Reading an antibody interface with Protein hit, swap by swap

The target was Protein hit, from endosymbiont GvMRE of Glomus versiforme, possibly just one domain of it: MSNCPFCQIIKGEISAHIVAKDEKNKCLAFLDINPNSKGHTLIISTKVKEHAKNITELEEEDWNSILPLLKKVVEKLQNVFKPQGFNFITNMGEEAYQSVFHFHLHIIPKYGKKEEEKGFVWKVQKEKSIDLVTQAANKLKIELTKLN

The starting binder was an antibody Fv: VH: DVQLQESGPSLVKPSQTLSLTCSVTGDSIERSRNSWIRKFPGNRLEYMGYVTVMGELSYNPSLKSRISITRDTSKNQYYLDLNSVTTEDTATYYCANGIGAYWGQGTLVTVSA VL: DIVLTQSPATLSVTPGNSVSLSCRASQSVSDDLHWYQQKSHESPRLLIKYASERISGIPSRFRGRGRGTRFRLSINSVETEDFGMYFCQQSYSDPITFGGGTKLEIK

Backbone model:
Amino acid sequence: MSNCPFCQIIKGEISAHIVAKDEKNKCLAFLDINPNSKGHTLIISTKVKEHAKNITELEEEDWNSILPLLKKVVEKLQNVFKPQGFNFITNMGEEAYQSVFHFHLHIIPKYGKKEEEKGFVWKVQKEKSIDLVTQAANKLKIELTKLN
Amino acid sequence: DVQLQESGPSLVKPSQTLSLTCSVTGDSIERSRNSWIRKFPGNRLEYMGYVTVMGELSYNPSLKSRISITRDTSKNQYYLDLNSVTTEDTATYYCANGIGAYWGQGTLVTVSA
Amino acid sequence: DIVLTQSPATLSVTPGNSVSLSCRASQSVSDDLHWYQQKSHESPRLLIKYASERISGIPSRFRGRGRGTRFRLSINSVETEDFGMYFCQQSYSDPITFGGGTKLEIK
Repeated sequence: MSNCPFCQIIKGEISAHIVAKDEKNKCLAFLDINPNSKGHTLIISTKVKEHAKNITELEEEDWNSILPLLKKVVEKLQNVFKPQGFNFITNMGEEAYQSVFHFHLHIIPKYGKKEEEKGFVWKVQKEKSIDLVTQAANKLKIELTKLN
Repeated sequence: DVQLQESGPSLVKPSQTLSLTCSVTGDSIERSRNSWIRKFPGNRLEYMGYVTVMGELSYNPSLKSRISITRDTSKNQYYLDLNSVTTEDTATYYCANGIGAYWGQGTLVTVSA
Repeated sequence: DIVLTQSPATLSVTPGNSVSLSCRASQSVSDDLHWYQQKSHESPRLLIKYASERISGIPSRFRGRGRGTRFRLSINSVETEDFGMYFCQQSYSDPITFGGGTKLEIK
């Protein structure tokens, strides 16, 4: 609890550069202090009590409340920085680059070819793609449920 | 540089409302928590209450029915109203920001008939 | 409310000697315990946050330690500028509360 920087921001103990907030739906958007690109923003739920560590621990209500603020943040970033696109990322686990175990959604502006190292980079394993998909498909024998 | 400055009356009569303003320069009041703290004669400190970055209020239960903290982000100011004061409310009143990195100078308010 | 008990109430010391100030919480506050200094006619100054994190610009002779219910502020080789009041404050649970203070004075 006491070492979670996002809880500290929500409590107002440390300062943040607020991009937007939604007091009704209790979400907050603020700049990442270690940005991948200019305007890299985080969205968190401010419902603080035994906060979700990642997306799988979020309540559906909390997830739904994020979307309106996300749209507002994207509009602001487009108007100010005029990026070519965005990546929307939430990490789970240290090997997936999660360093703060308080759920947060990254909004990462992506700039054109000249600015390509400024933002998220997508990488695939082309040589092993068919093999990886076939192995995964064989192991993932999942019957659809009625609730689909 | 972030600076906080309290302003308001130095003398208030019993049963009246004490109203103070905290004026902030050098940063937005929206970036962190906005607090009021008072120091009584005899060096006792009391955390009166605060407003969060989300606009949520937390008041000391000893003051709950009498205290109101509000803010005006367009003026970069926040306010304390303390109703129905008595001589026991005589204290130096401070505004503070965040965890307590920045404080105003303090203003002595005396409650006397 | 979480009560913070500071001891001693007054501590007399000759400059150059070292001192240790105590803050005891009525229940665990984890490491959400902060130390302030207040000199006459000045506003409180934050020295240590989260039990042990020294604030930028605070001399290294100030050292905080503790967790849970027992905390200490150490001042190595006290200087004349260090005399004044010292308060602990917890932010673990609302309402936020202060200790009663320790007056550090010249012997």

The site centred on a target loop running from G12 to H17. The heavy chain lay along this loop and reached a neighbouring patch around K21, L28 and T46, while the light chain touched S2 and Q8. Both chains met at E13.

Binder residues carry H: for heavy or L: for light, and target residues have no prefix. Numbering runs sequentially along each chain rather than following an antibody scheme. Every structure and outcome here was computed, and none was measured. A script chose the swaps, applying each variant's changes to the running best, which began as the starting binder.

1. The predicted effect of H:R33T on binding was a large reduction. This CDR-H1 arginine had formed a salt bridge with E13, rested against G12 and shared a backbone hydrogen bond with it. With threonine, no reliable bound structure emerged. A short, neutral side chain probably could not replace arginine's reach and charge.

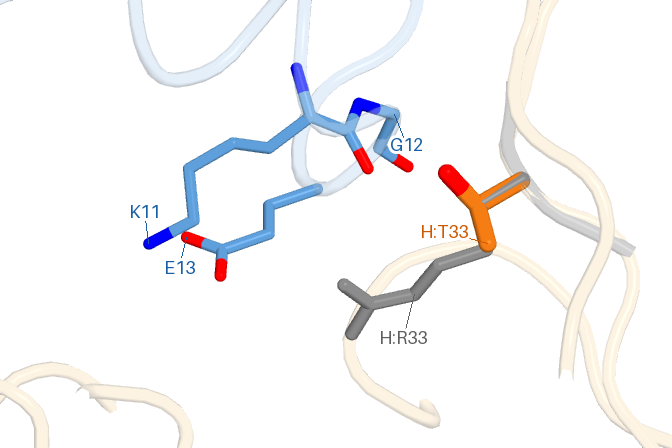
H:R33T laid onto the earlier pose near K11, G12 and E13, with the old side chain gray, the new one orange and target residues blue. Throughout, dashed lines are the polar contacts of just the one model drawn; the description keeps to bonds found in a majority of the models.

2. The L:S91E swap sharply reduced predicted affinity. The serine, in CDR-L3, had hydrogen-bonded to E13, and the variant could not be placed on the target with confidence. Glutamate would bring a larger, negative side chain up to one that was already negative, so repulsion and crowding were both plausible.

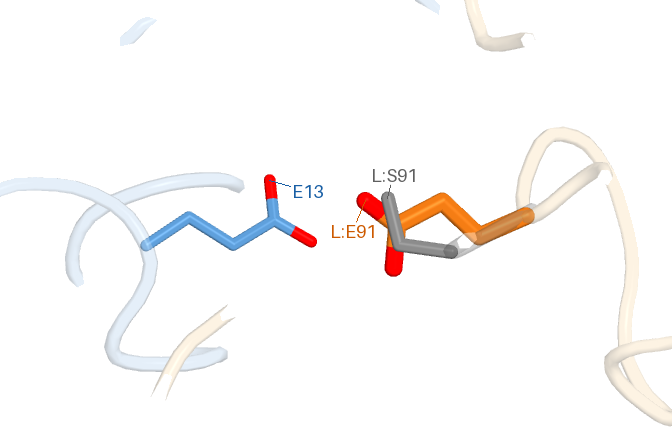
L:S91E beside target residue E13.

3. The binder with H:E30I was expected to bind far less avidly than the running best. The CDR-H1 glutamate had made a salt bridge with K21, which isoleucine cannot do. Losing that charge pair may have been the cause, though the new complex was too uncertain to inspect.

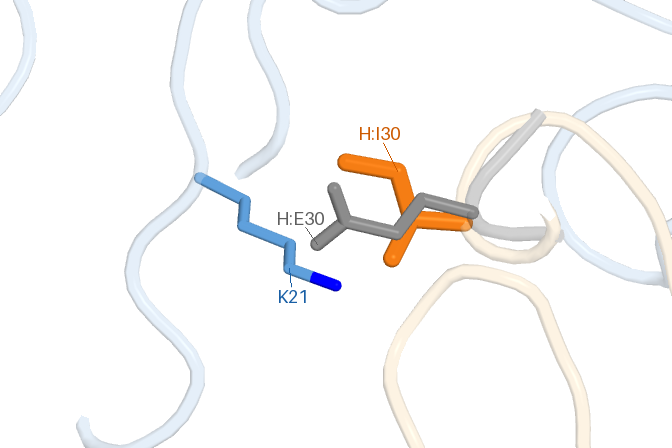
H:E30I laid onto the earlier pose, with target residue K21.

4. The model suggested that H:I99V hindered recognition of the target. In CDR-H3, the isoleucine had leaned on E13 while their backbones shared a hydrogen bond. Valine offers the same backbone and is only one carbon smaller, yet it gave no dependable pose. That hinted at a snug fit in which the extra carbon mattered.

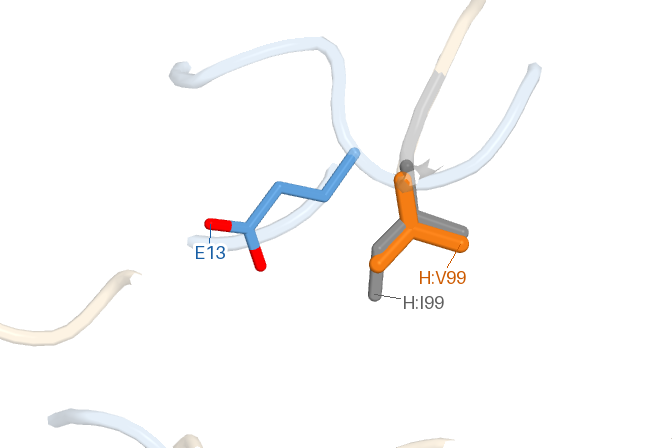
H:I99V beside target residue E13.

5. The H:S32Y variant was predicted to be less able to bind. The small CDR-H1 serine had sat against S15, close to the target loop. The variant's position remained unresolved, but a tyrosine ring may simply have been too bulky for that space.

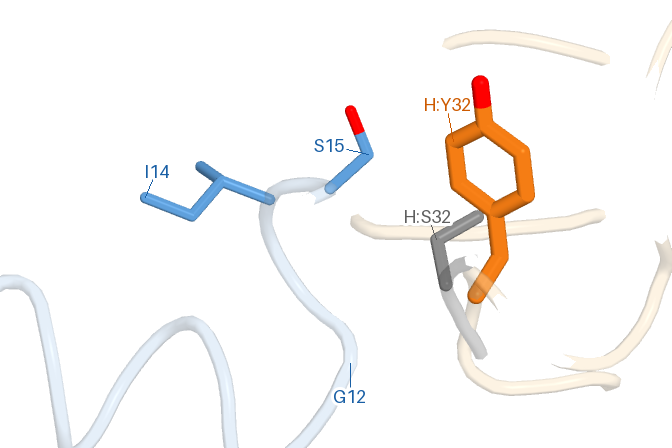
H:S32Y with target residues G12, I14 and S15.

6. The combined effect of H:M54E, H:E56D and H:G98Y was a large drop in computed binding. In CDR-H2, H:M54 had nestled among K21, E23, K26, L28 and T46, and H:E56 had formed a salt bridge with K26. In CDR-H3, H:G98 had only grazed G12 and E13. No convincing complex was found. Charging a greasy contact, shortening an acid or replacing glycine with a ring could each have hurt, and their effects could not be separated.

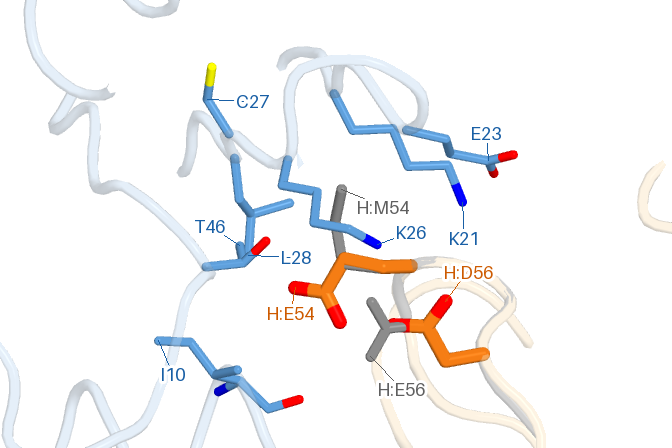
H:M54E and H:E56D laid onto the earlier pose, with target residues including K21, E23, K26, L28 and T46.

7. The H:R33I swap greatly reduced modelled affinity. Isoleucine offered a hydrophobic surface where arginine had met G12, but no charge for E13, and the binding mode became uncertain. Polar threonine and greasy isoleucine had now fared alike, suggesting a need for arginine's length or charge.

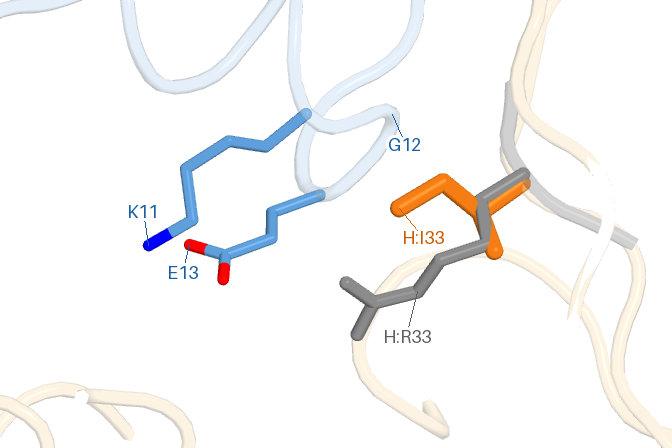
H:R33I laid onto the earlier pose near K11, G12 and E13.

8. With L:Y50D, the binder was expected to hold the target far less avidly. This CDR-L2 tyrosine had lain against Q8 and hydrogen-bonded to both Q8 and E13. There was no trustworthy pose for aspartate, which presumably gave up the ring's packing while adding negative charge near E13.

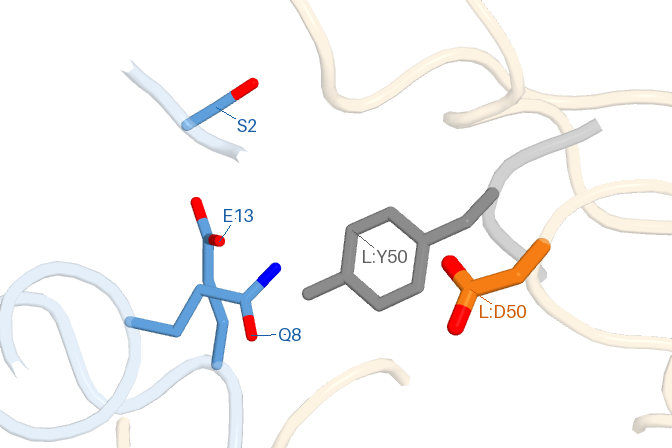
L:Y50D with target residues S2, Q8 and E13.

9. The model suggested that H:T52D enhanced recognition of the target. The CDR-H2 threonine had only brushed I10, whereas aspartate settled against K11. An acid may suit that lysine's surroundings, although no salt bridge appeared. Elsewhere, H:E30 gained a backbone hydrogen bond to K21, H:V53 gained one to I10, and H:R33 packed against E13. H:R31 lost its contacts with H17 and its backbone pairing with A16. The benefit may therefore have been spread across the interface. This variant became the running best.

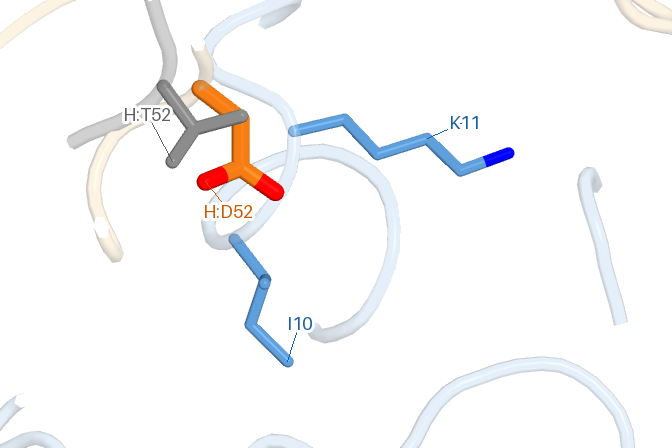
H:T52D with target residues I10 and K11.

10. The H:M54F variant was predicted to be better able to bind. Phenylalanine kept methionine's contacts with K21 and T46, traded E23, K26 and L28 for I10 and N25, and made a backbone hydrogen bond to K21. The binder also shifted: H:D27 gained a hydrogen bond to S15, and H:R31 gained packing and backbone pairing with A16. Meanwhile, the recently acquired H:E30 bond to K21, H:R33 packing against E13 and H:D52 contact with K11 disappeared. A broad, rigid ring plausibly suited this patch better than a flexible chain. The swap was carried forward alongside H:T52D.

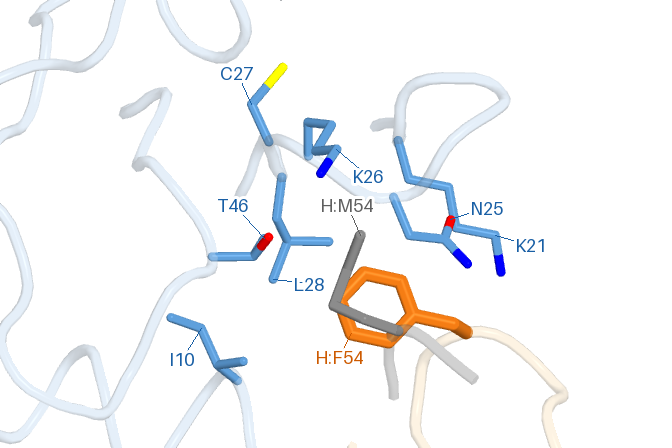
H:M54F with target residues including I10, K21, N25 and T46.

11. The effect of H:R33T, judged against the updated running best, was a large reduction in predicted binding. Here the arginine hydrogen-bonded to the backbone of K11, besides engaging G12 and forming its salt bridge with E13. Threonine again left the complex unresolved, so the need for arginine seemed to have survived the shift in pose.

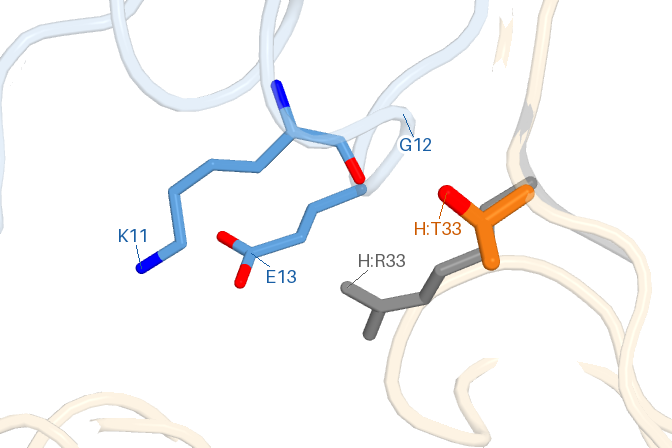
H:R33T laid onto the earlier design's pose, with target residues K11, G12 and E13.

12. Together, H:R33Y, L:D32I and L:S91D steeply reduced computed affinity. They removed the arginine's salt bridge to E13, along with the CDR-L1 aspartate's salt bridge to K11 and hydrogen bond to S2. They also put an acid where L:S91 had lightly touched K11 and E13. No credible pose emerged. The result fitted the earlier losses at H:R33 and L:S91, but could not be pinned on any one swap.

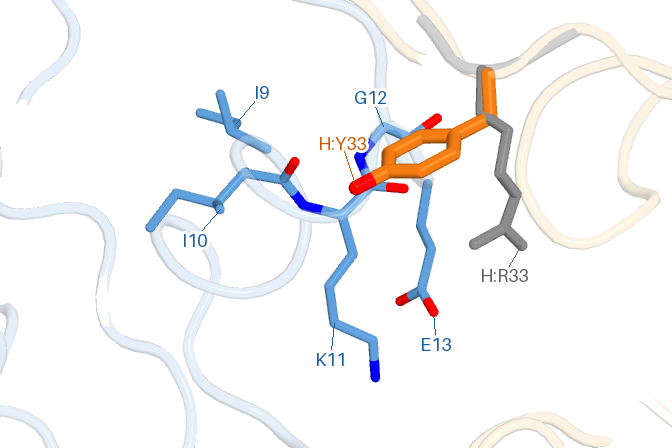
H:R33Y laid onto the earlier pose, with target residues I9 through E13.

13. The binder with H:S32V, H:V53I and H:E56K was expected to bind more avidly than the running best. H:S32 had by now only skimmed G12, I14 and S15, whereas valine packed against I14 and S15. In CDR-H2, H:I53 kept its predecessor's contact with I18 and backbone hydrogen bond to K21, and added packing against I10. H:K56 hardly reached N25, to which glutamate had hydrogen-bonded, and H:R31 lost its backbone pairing with A16. Fuller hydrophobic packing was a reasonable explanation, though none of these swaps was tested alone. All three were kept.

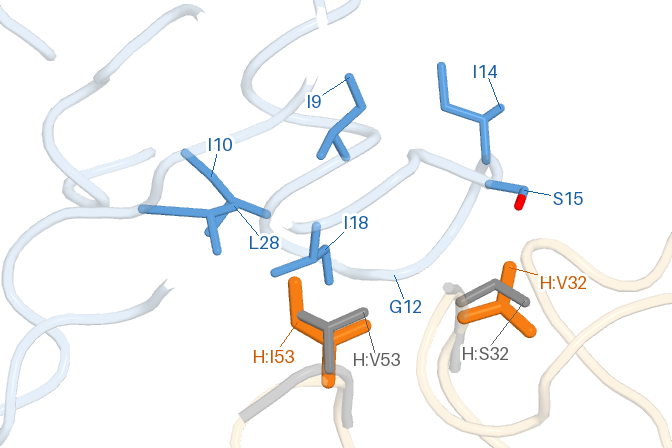
H:V53I and H:S32V with target residues including I10, I14, S15 and I18.

14. The model suggested that H:F54L severely hindered recognition. Leucine still touched K21 and N25 but no longer reached I10 or T46. H:I53 also lost its packing against I18, and the framework residue L:K49 lost a hydrogen bond to Q8. Being hydrophobic was apparently not enough here: both methionine and phenylalanine had stretched to T46, while the shorter, branched leucine did not.

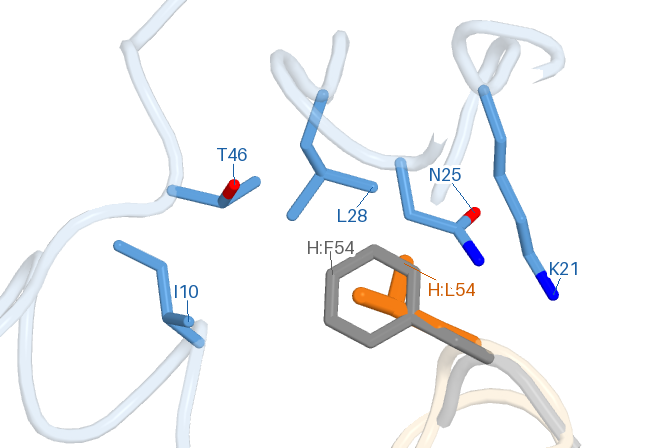
H:F54L with target residues I10, K21, N25, L28 and T46.

15. The H:D27E variant was predicted to be about as able to bind as the running best. Both acids hydrogen-bonded to S15 from CDR-H1, suggesting that this contact could accommodate an extra carbon without profiting from it. The running best kept its aspartate.

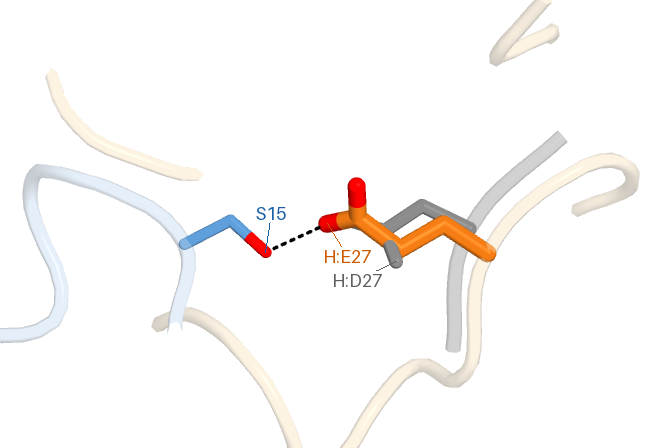
H:D27E beside target residue S15.

16. The modelled effect of H:I99K on binding was a large reduction. Isoleucine had still been packed against E13 and paired with its backbone, and the lysine variant could not be positioned reliably. A positive charge near E13 might look attractive, but H:R33 already supplied one. Taken with the valine result, this suggested that the position depended on isoleucine's size and nonpolar shape.

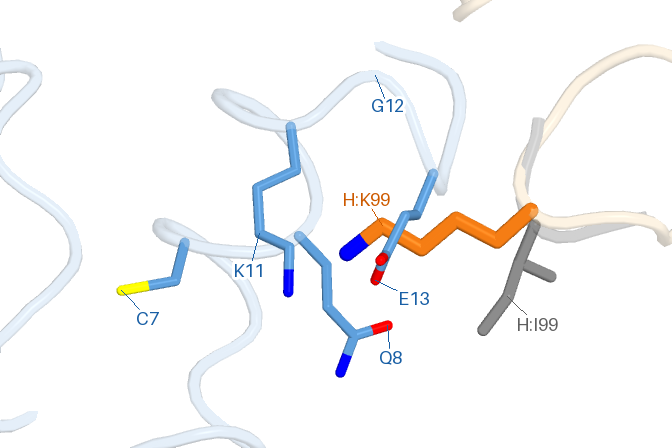
H:I99K laid onto the earlier pose, with target residues C7, Q8, K11, G12 and E13.

The best design overall was variant 13, carrying H:S32V, H:T52D, H:V53I, H:M54F and H:E56K. Its predicted binding was far better than that of the starting binder, although its interface was modelled with only moderate confidence.

Its sequence was: VH: DVQLQESGPSLVKPSQTLSLTCSVTGDSIERVRNSWIRKFPGNRLEYMGYVDIFGKLSYNPSLKSRISITRDTSKNQYYLDLNSVTTEDTATYYCANGIGAYWGQGTLVTVSA VL: DIVLTQSPATLSVTPGNSVSLSCRASQSVSDDLHWYQQKSHESPRLLIKYASERISGIPSRFRGRGRGTRFRLSINSVETEDFGMYFCQQSYSDPITFGGGTKLEIK

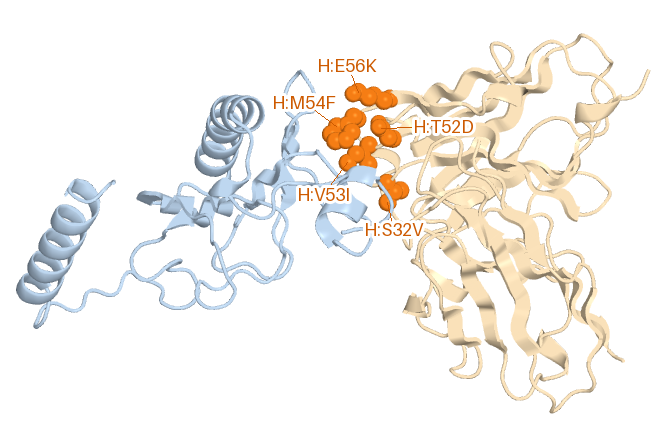
The whole final complex, with the target pale blue, the binder pale orange and side chains that differ from the start shown as orange spheres.

So what did this target want from a binder? The predictions favored keeping the group around E13 intact: a long, positive arginine at H:33, a close-fitting isoleucine at H:99 and a tyrosine at L:50 that could both pack and hydrogen-bond. A small, neutral serine was preferred at L:91. Across the patch formed by I10, K21, N25 and T46, they favored an aromatic ring at H:54.

Aspartate was favored over threonine at H:52, although its contact with K11 did not persist. Modest hydrophobic side chains at H:32 and H:53 fitted against I14, I10 and I18, but were supported only as a package with lysine at H:56. In the final model, H:R31 lay along S15 to H17, and acids at H:27, L:31 and L:32 supplied polar contacts to S15, S2 and K11. Either acid served at H:27.

The predictions argued against placing acids near E13, replacing H:R33, or exchanging the acid at H:30 for isoleucine. They also disfavored a bulky ring at H:32, leucine at H:54, and a smaller or charged side chain at H:99.